Variants of an antibody Fv against a Rhodanobacter glutaredoxin

The antibody covers a helical stretch of glutaredoxin from an unclassified Rhodanobacter, along with the end of a strand and the neighbouring loops. This surface mixes aliphatic side chains and a proline with histidine, glutamate and arginine. All structures and binding outcomes here come from computation, and none has been measured.

Target sequence: MTLAHPLLSPQPTDAMHIVVYQSEHCPVCRRVTAELVDVCRQLDAATEVREVLAHLEQAARLGITRPPAVIVDGRLFGQGHGVSTKLRRKWLA

Starting heavy and light variable domains: VH: EVQLVESGGGLIQPGGSLRLSCAASGLTVSNSDMSWVRQAPGKGLEWVSVIFDRGSTYYADSVKGRFTISRDNSKNTLYLQMNSLRAEDTAVYYCARIRVKRSESVWGQGTTVTVSS VL: DIVMTQSPSFLSASVGDRVTITCRASQGISFFLAWYQQKPGKAPKLLIYAADTLQSGVPSRFSGSGSGTEFTLTISSLQPEDFATYYCQQFDSRLLTFTFGPGTKVEIK

Backbone model:
Amino acid sequence: MTLAHPLLSPQPTDAMHIVVYQSEHCPVCRRVTAELVDVCRQLDAATEVREVLAHLEQAARLGITRPPAVIVDGRLFGQGHGVSTKLRRKWLA
Amino acid sequence: EVQLVESGGGLIQPGGSLRLSCAASGLTVSNSDMSWVRQAPGKGLEWVSVIFDRGSTYYADSVKGRFTISRDNSKNTLYLQMNSLRAEDTAVYYCARIRVKRSESVWGQGTTVTVSS
Amino acid sequence: DIVMTQSPSFLSASVGDRVTITCRASQGISFFLAWYQQKPGKAPKLLIYAADTLQSGVPSRFSGSGSGTEFTLTISSLQPEDFATYYCQQFDSRLLTFTFGPGTKVEIK
Repeated sequence: MTLAHPLLSPQPTDAMHIVVYQSEHCPVCRRVTAELVDVCRQLDAATEVREVLAHLEQAARLGITRPPAVIVDGRLFGQGHGVSTKLRRKWLA
Repeated sequence: EVQLVESGGGLIQPGGSLRLSCAASGLTVSNSDMSWVRQAPGKGLEWVSVIFDRGSTYYADSVKGRFTISRDNSKNTLYLQMNSLRAEDTAVYYCARIRVKRSESVWGQGTTVTVSS
Repeated sequence: DIVMTQSPSFLSASVGDRVTITCRASQGISFFLAWYQQKPGKAPKLLIYAADTLQSGVPSRFSGSGSGTEFTLTISSLQPEDFATYYCQQFDSRLLTFTFGPGTKVEIK
């Protein structure tokens, strides 16, 4: 997967950048990540999926303790099994 | 074949300093998250320190301020500088790559540090 | 600051026994837990990572389960080579510390 880094702050003309931290070892991650990718497609957002175990230091700096986690434009948006619903409500209502 | 070989252990008096080395082959130290783990005689495992592939370092509270983890990328070698040594630092010291994917956990055989008068 | 505990501290068992070792974390650590086996005079050996995933080359009699704060290592039928000390380790804490549990020694009865 080609990785796109989020911008430091969004601009009115900038594409939204979403990074999903997940793991193959996370019981709900397959389903929730699929839901997140679908939301991101509907938003036309640049999307990156990372295995949390390969990015432990960065995940810790972002406050990720409960994968799956969603980072929007470089900031933690939400985490845990309900995060796909939270993202949908925020941006696709 | 991936191998980690520790060296530099020995007998030292309290308050002294010692530098441990860990020579790596089959892996690149600068591309790995590398740790020191120690085990006092008859006791359990105690994590000591980590250096991440990007160079950030973290320490157990018991050694913070006294121990420094570092690496020399040109020698593919990990180091632990131990200052102000105390009797409770007496242990076998292992270097390891302990952040795991299925086949990537690697430990050395250990080097013994004894802090005694 | 995550404190890891294990129970029992010591276990005496016979070949063929089913053995269960429990590890508890003072705070939720999701699936960020590993199990190690150590024999005297040897470096630790990784058995299970991410709570339930068997390391390559580890016999299938070993299994791991749990999430959050409570984790279990099970040996379904103890073999002579399984007499060792077993440690759990959390490896993704908020402070990037990799704390081990105190260990469970499994000895021949």

Numbering runs sequentially along each chain and follows no antibody scheme. Antibody residues are marked heavy or light, and all others belong to the target. Each mutant is built on the current lead, initially the starting design, and compared with it.

Heavy Ser56Trp replaces a CDR-H2 serine that hydrogen-bonds to target Glu57. In this mutant, predicted recognition of the target is poorer than in the current lead. No reliable binding arrangement emerges, but the indole probably cannot stand in for a small hydroxyl without crowding the site.

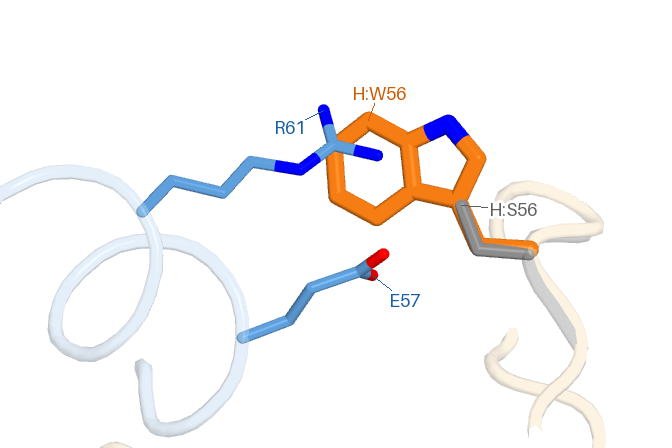
Heavy Ser56Trp is overlaid on the lead's pose, with the old side chain gray, the new one orange, and target Glu57 and Arg61 blue. Only one of the repeated predictions is pictured each time, with dashes for its possible hydrogen bonds; the text follows the consensus of the predictions, so the two can differ.

Light Phe31Ile changes a CDR-L1 ring that rests against target Ser23, His25, Cys26, Leu53 and Pro67. The mutation probably impairs binding. The modelled complex is uncertain, though a shorter, branched side chain seems unlikely to span the same patch.

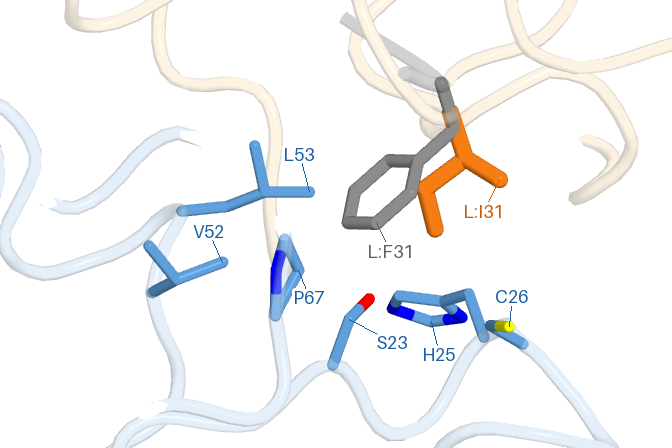
Light Phe31Ile is shown with target Ser23, His25, Cys26, Val52, Leu53 and Pro67.

Light Ala50Asn alters a CDR-L2 alanine in contact with target His25. Its predicted interface is likely worse than that of the current lead. The new contacts cannot be assigned, but a polar amide may fit poorly where a methyl group meets the histidine.

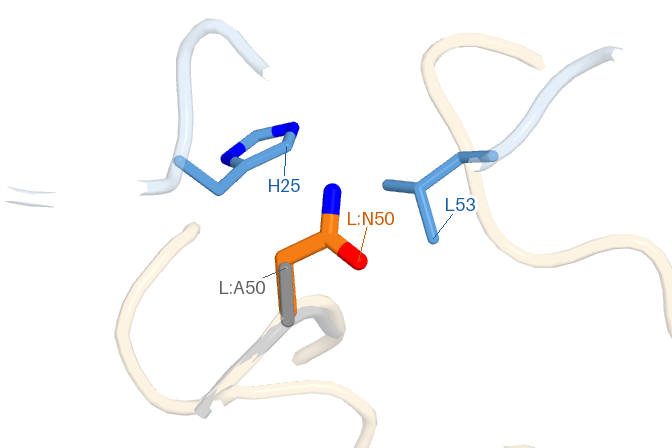
Light Ala50Asn is overlaid on the lead's pose near target His25 and Leu53.

Heavy Phe52His exchanges the CDR-H2 ring that lies against target Glu57. It is expected to weaken the complex. With no dependable pose to inspect, one possible reason is that the smaller, more polar imidazole covers the glutamate's carbon atoms less well.

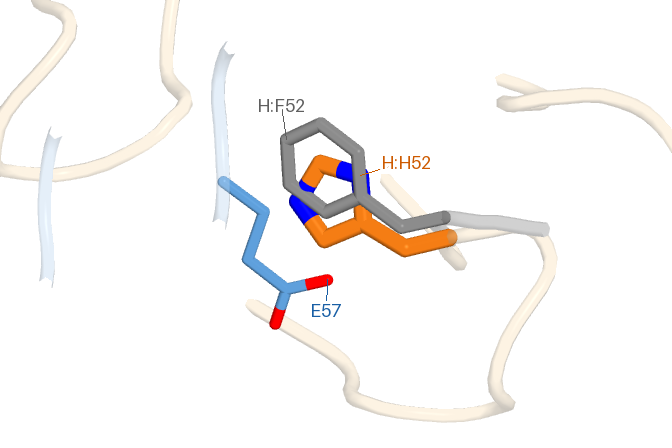
Heavy Phe52His is superimposed on the lead's pose beside target Glu57.

Light Leu96Tyr replaces a CDR-L3 leucine that touches target Glu57 and Ala60. Introduced into this antibody, it impairs predicted binding. The mutant has no trustworthy placement, perhaps because a long, rigid phenol cannot settle against the helix as leucine does.

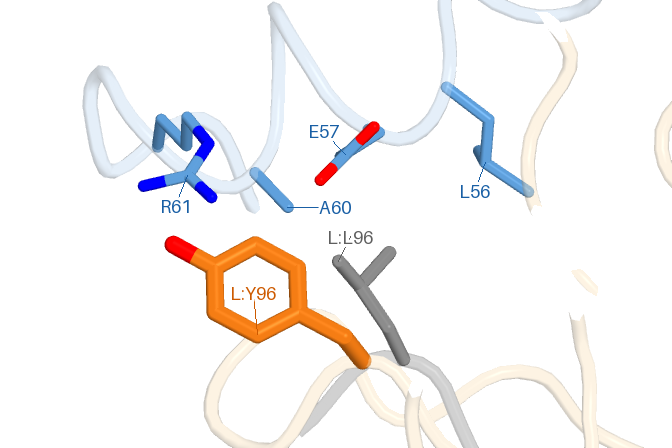
Light Leu96Tyr is shown with target Leu56, Glu57, Ala60 and Arg61.

Heavy Tyr58Pro changes a CDR-H2 tyrosine that hydrogen-bonds to target Glu57. What follows for predicted binding is little net effect, and the mutation is not kept. Proline makes no consistent target contact, and light Phe91 leaves Leu53. However, heavy Arg54 now lies against Glu57, and both it and heavy Ser56 gain backbone hydrogen bonds to that glutamate, which may offset the losses.

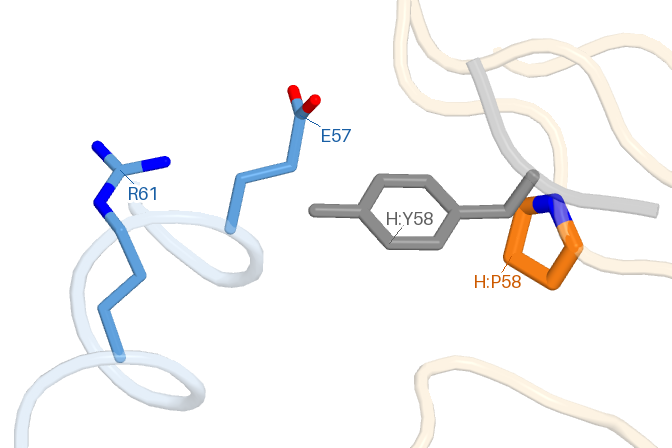
Heavy Tyr58Pro is shown with target Glu57 and Arg61.

Light Ala50Tyr puts an aromatic ring in place of the methyl group against target His25. Recognition by this mutant is predicted to be poorer than by the current lead. Its binding geometry is unresolved, but since asparagine also does worse, limited room is a plausible cause.

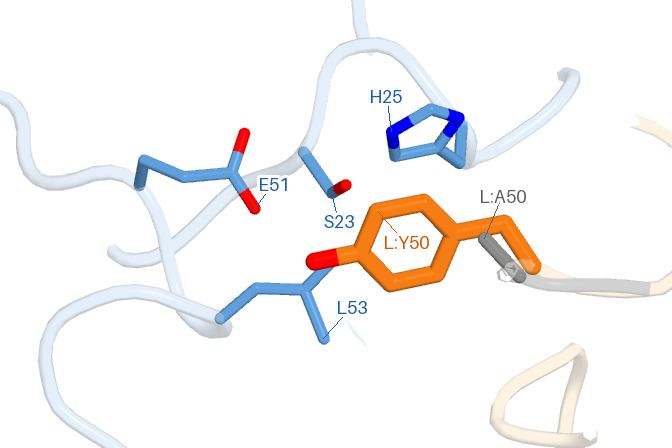
Light Ala50Tyr is overlaid on the lead's pose with target Ser23, His25, Glu51 and Leu53.

Light Phe31Leu replaces the ring spanning target Ser23, His25, Cys26, Leu53 and Pro67. This probably impairs binding. As with isoleucine, no convincing complex results, suggesting that hydrophobicity alone does not substitute for the phenyl ring's size and flat shape.

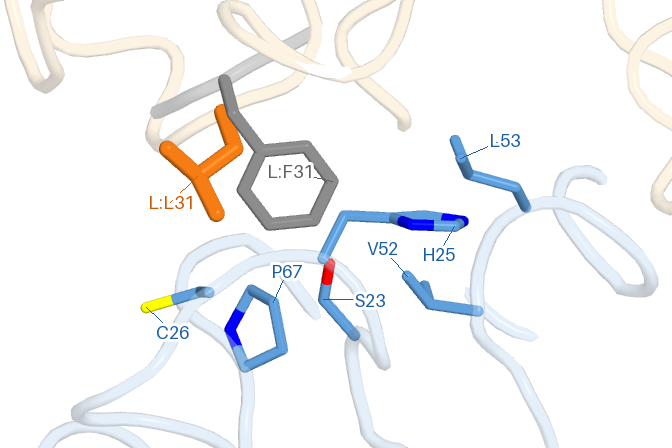
Light Phe31Leu is shown among target Ser23, His25, Cys26, Val52, Leu53 and Pro67.

Heavy Val100Thr alters a CDR-H3 valine that has no consistent contact with the target. The predicted interface is far better than that of the current lead, and this mutant takes its place. Threonine itself only grazes Leu53, but neighbouring heavy Lys101 gains a salt bridge to Glu24 and a backbone-to-backbone hydrogen bond with Leu53. Light Phe91 shifts from Leu53 to Leu56, while light Phe31 loses His25 and light Arg94 loses Thr65. Exchanging a methyl for a hydroxyl probably acts indirectly, letting the loop sit differently against the target.

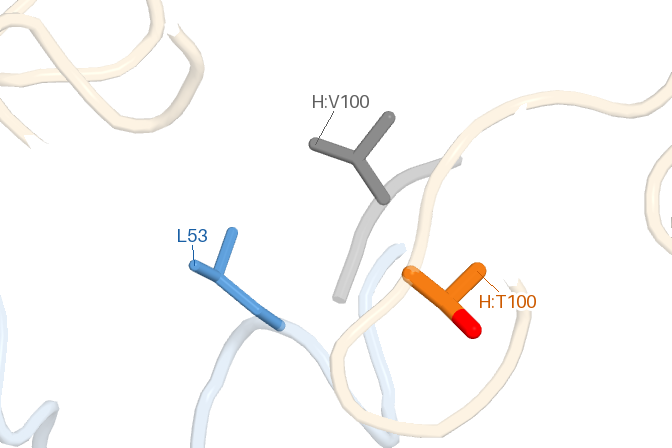
Heavy Val100Thr is shown beside target Leu53.

Light Phe31Tyr adds a hydroxyl to the ring that now contacts target Ser23, Cys26, Leu53 and Pro67. It is expected to weaken the complex greatly. The mutant cannot be placed with confidence; the ring's tip may have neither room nor a polar partner for the hydroxyl.

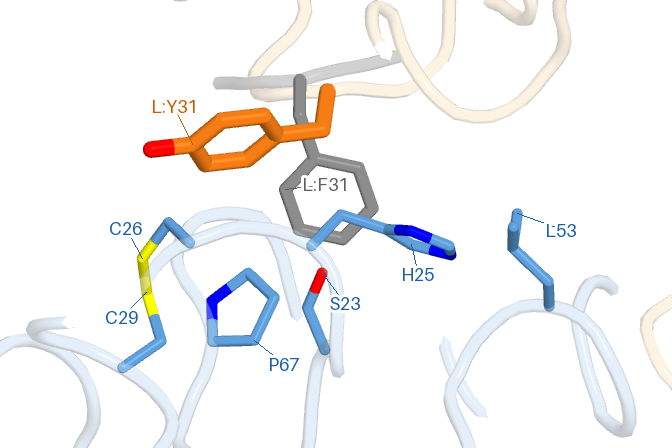
Light Phe31Tyr is shown with target Ser23, His25, Cys26, Cys29, Leu53 and Pro67.

Light Thr53His replaces a CDR-L2 threonine that both touches and hydrogen-bonds to target His25. In this antibody, the mutation impairs predicted binding. Histidine keeps both kinds of interaction, so the contacts do not explain the decline.

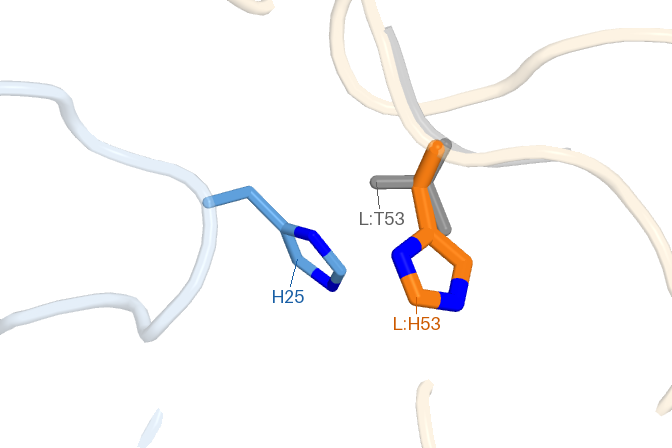
Light Thr53His is shown beside target His25.

Light Phe91Leu changes a CDR-L3 ring lying over target Leu56 and Ala60. The predicted consequence for binding is a large impairment. No clear pose is found, and leucine may be too small to cover this hydrophobic part of the helix.

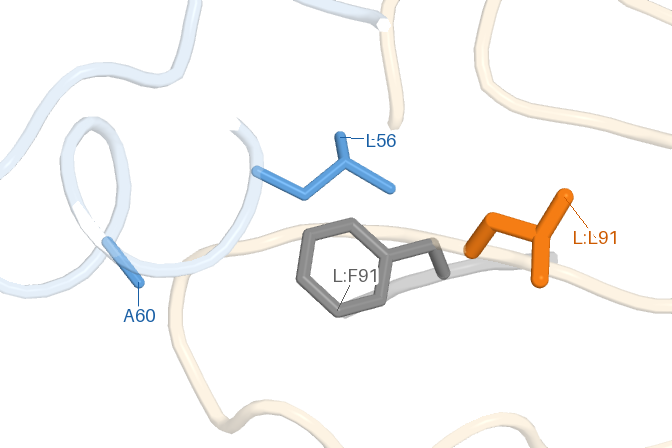
Light Phe91Leu is shown with target Leu56 and Ala60.

Heavy Lys101Gly replaces a CDR-H3 lysine that forms a salt bridge with target Glu24, touches Glu51, Leu53 and Ala54, and shares a backbone hydrogen bond with Leu53. In this mutant, predicted recognition improves, and it becomes the current lead, with heavy Val100Thr retained. Of those interactions, glycine keeps only the backbone bond, while light Phe31 gains contact with Val52. The salt bridge thus appears dispensable, and glycine's conformational freedom may let the loop hold the backbone bond with less strain.

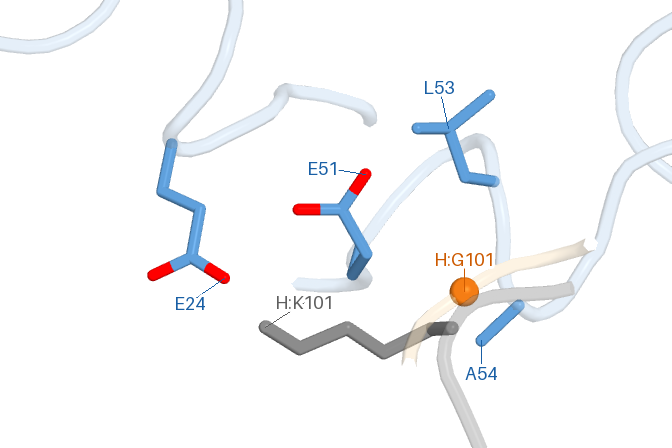
Heavy Lys101Gly is shown with target Glu24, Glu51, Leu53 and Ala54.

Heavy Phe52Asp substitutes a carboxylate for the ring against target Glu57. It probably impairs binding severely. The complex is too uncertain to read, but lost packing, as suspected for histidine, is likely compounded by repulsion between two negative charges.

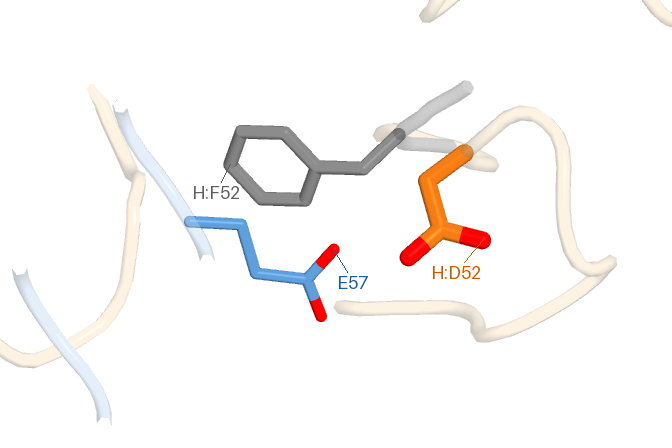
Heavy Phe52Asp is overlaid on the lead's pose beside target Glu57.

Light Ser93Val alters a CDR-L3 serine that only brushes target Ala60, Ile64 and Thr65. The modelled interface is likely worse than that of the current lead. Valine rests against Thr65, but light Phe91 loses Ala60, suggesting that the branched side chain disturbs nearby packing.

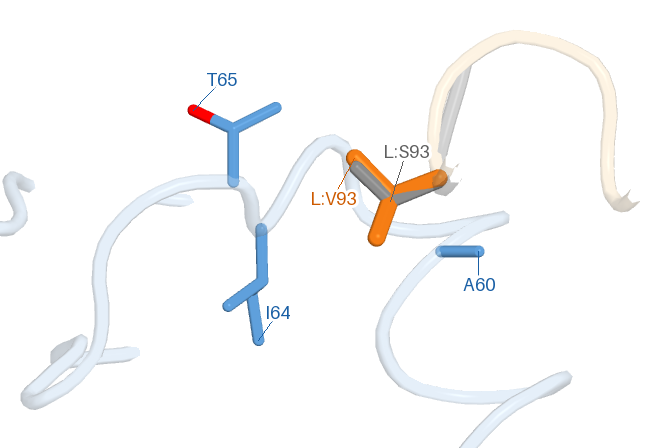
Light Ser93Val is shown with target Ala60, Ile64 and Thr65.

Light Ser93Ala removes the hydroxyl from the same serine, at the edge of target Ala60, Ile64 and Thr65. It is expected to strengthen the complex, and it joins the two heavy mutations in the current lead. Alanine contacts Thr65 as valine does, but light Phe91 stays on Ala60. A lone methyl group seems to supply nonpolar contact without crowding.

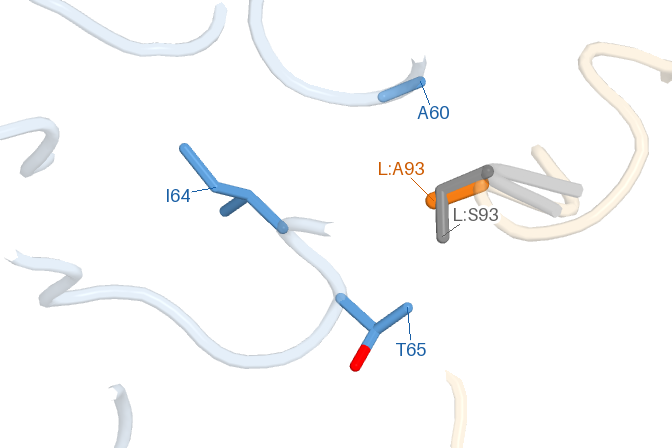
Light Ser93Ala is shown with target Ala60, Ile64 and Thr65.

Heavy Ser56Ala replaces the serine that hydrogen-bonds to target Glu57. Introduced into the current lead, it has essentially no effect on predicted binding and is not carried forward. Alanine makes only glancing contact with Glu57 and Arg61. The hydrogen bond therefore seems to contribute little, which points to bulk as the trouble with tryptophan.

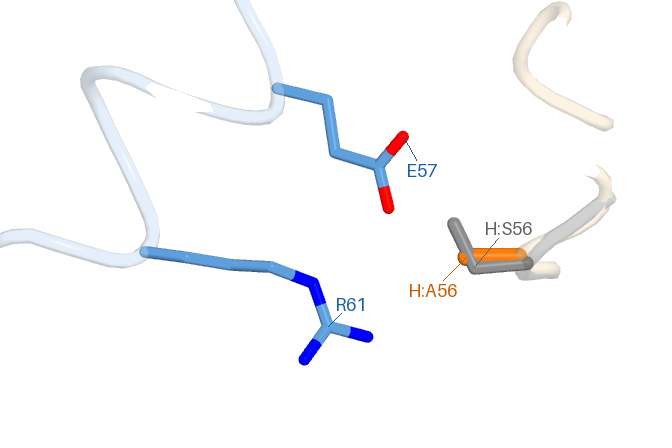
Heavy Ser56Ala is shown with target Glu57 and Arg61.

Light Leu96Asp changes the leucine against target Glu57 and Ala60 to an acidic residue. What follows is a large predicted loss of binding. No credible pose remains; aspartate presumably gives up nonpolar contact while bringing a like charge toward Glu57.

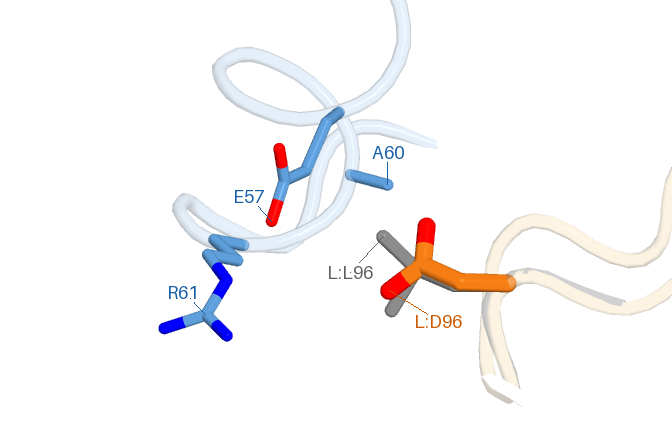
Light Leu96Asp is superimposed on the lead's pose near target Glu57, Ala60 and Arg61.

The best design of the series combines heavy Val100Thr, heavy Lys101Gly and light Ser93Ala. Its interface is modelled with confidence, and its predicted binding is far better than that of the start.

Final sequence: VH: EVQLVESGGGLIQPGGSLRLSCAASGLTVSNSDMSWVRQAPGKGLEWVSVIFDRGSTYYADSVKGRFTISRDNSKNTLYLQMNSLRAEDTAVYYCARIRTGRSESVWGQGTTVTVSS VL: DIVMTQSPSFLSASVGDRVTITCRASQGISFFLAWYQQKPGKAPKLLIYAADTLQSGVPSRFSGSGSGTEFTLTISSLQPEDFATYYCQQFDARLLTFTFGPGTKVEIK

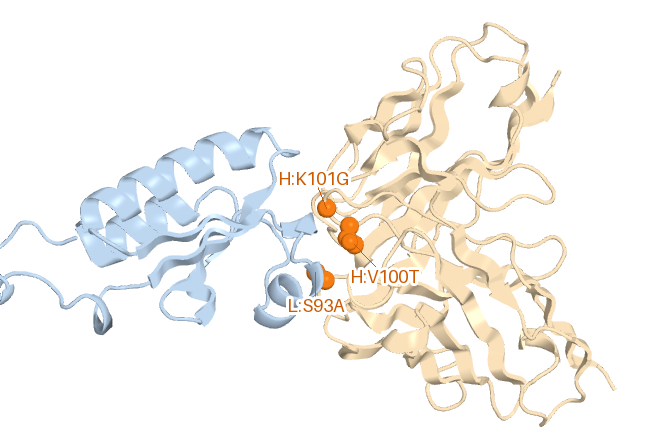
The whole final complex is shown with the target pale blue, the antibody pale orange, and side chains that differ from the start as orange spheres.

Against this target, the predictions favor closely fitted nonpolar packing from the light chain. Light Phe31 covers Ser23, Cys26, Val52, Leu53 and Pro67, and is preferred to isoleucine, leucine and tyrosine. Light Phe91 on Leu56 and Ala60 is preferred to leucine, and light Leu96 on Glu57 and Ala60 to tyrosine or aspartate. Small side chains suit the neighbouring loops, with light Ala50 and light Thr53 at His25 and light Ala93 at Thr65. Light Phe32 and light Tyr49 also make contact but are untested.

In the heavy chain, the predictions favor phenylalanine at position 52 against target Glu57, a small residue at 56, and threonine and glycine at 100 and 101, which appear to act through loop conformation. Heavy position 58 tolerates proline in the starting background. The changes to avoid are added negative charge near Glu57, which already has heavy Asp53 close by, extra bulk at heavy 56 or light 50, 53 and 93, and replacement of the phenyl rings at light 31, light 91 and heavy 52.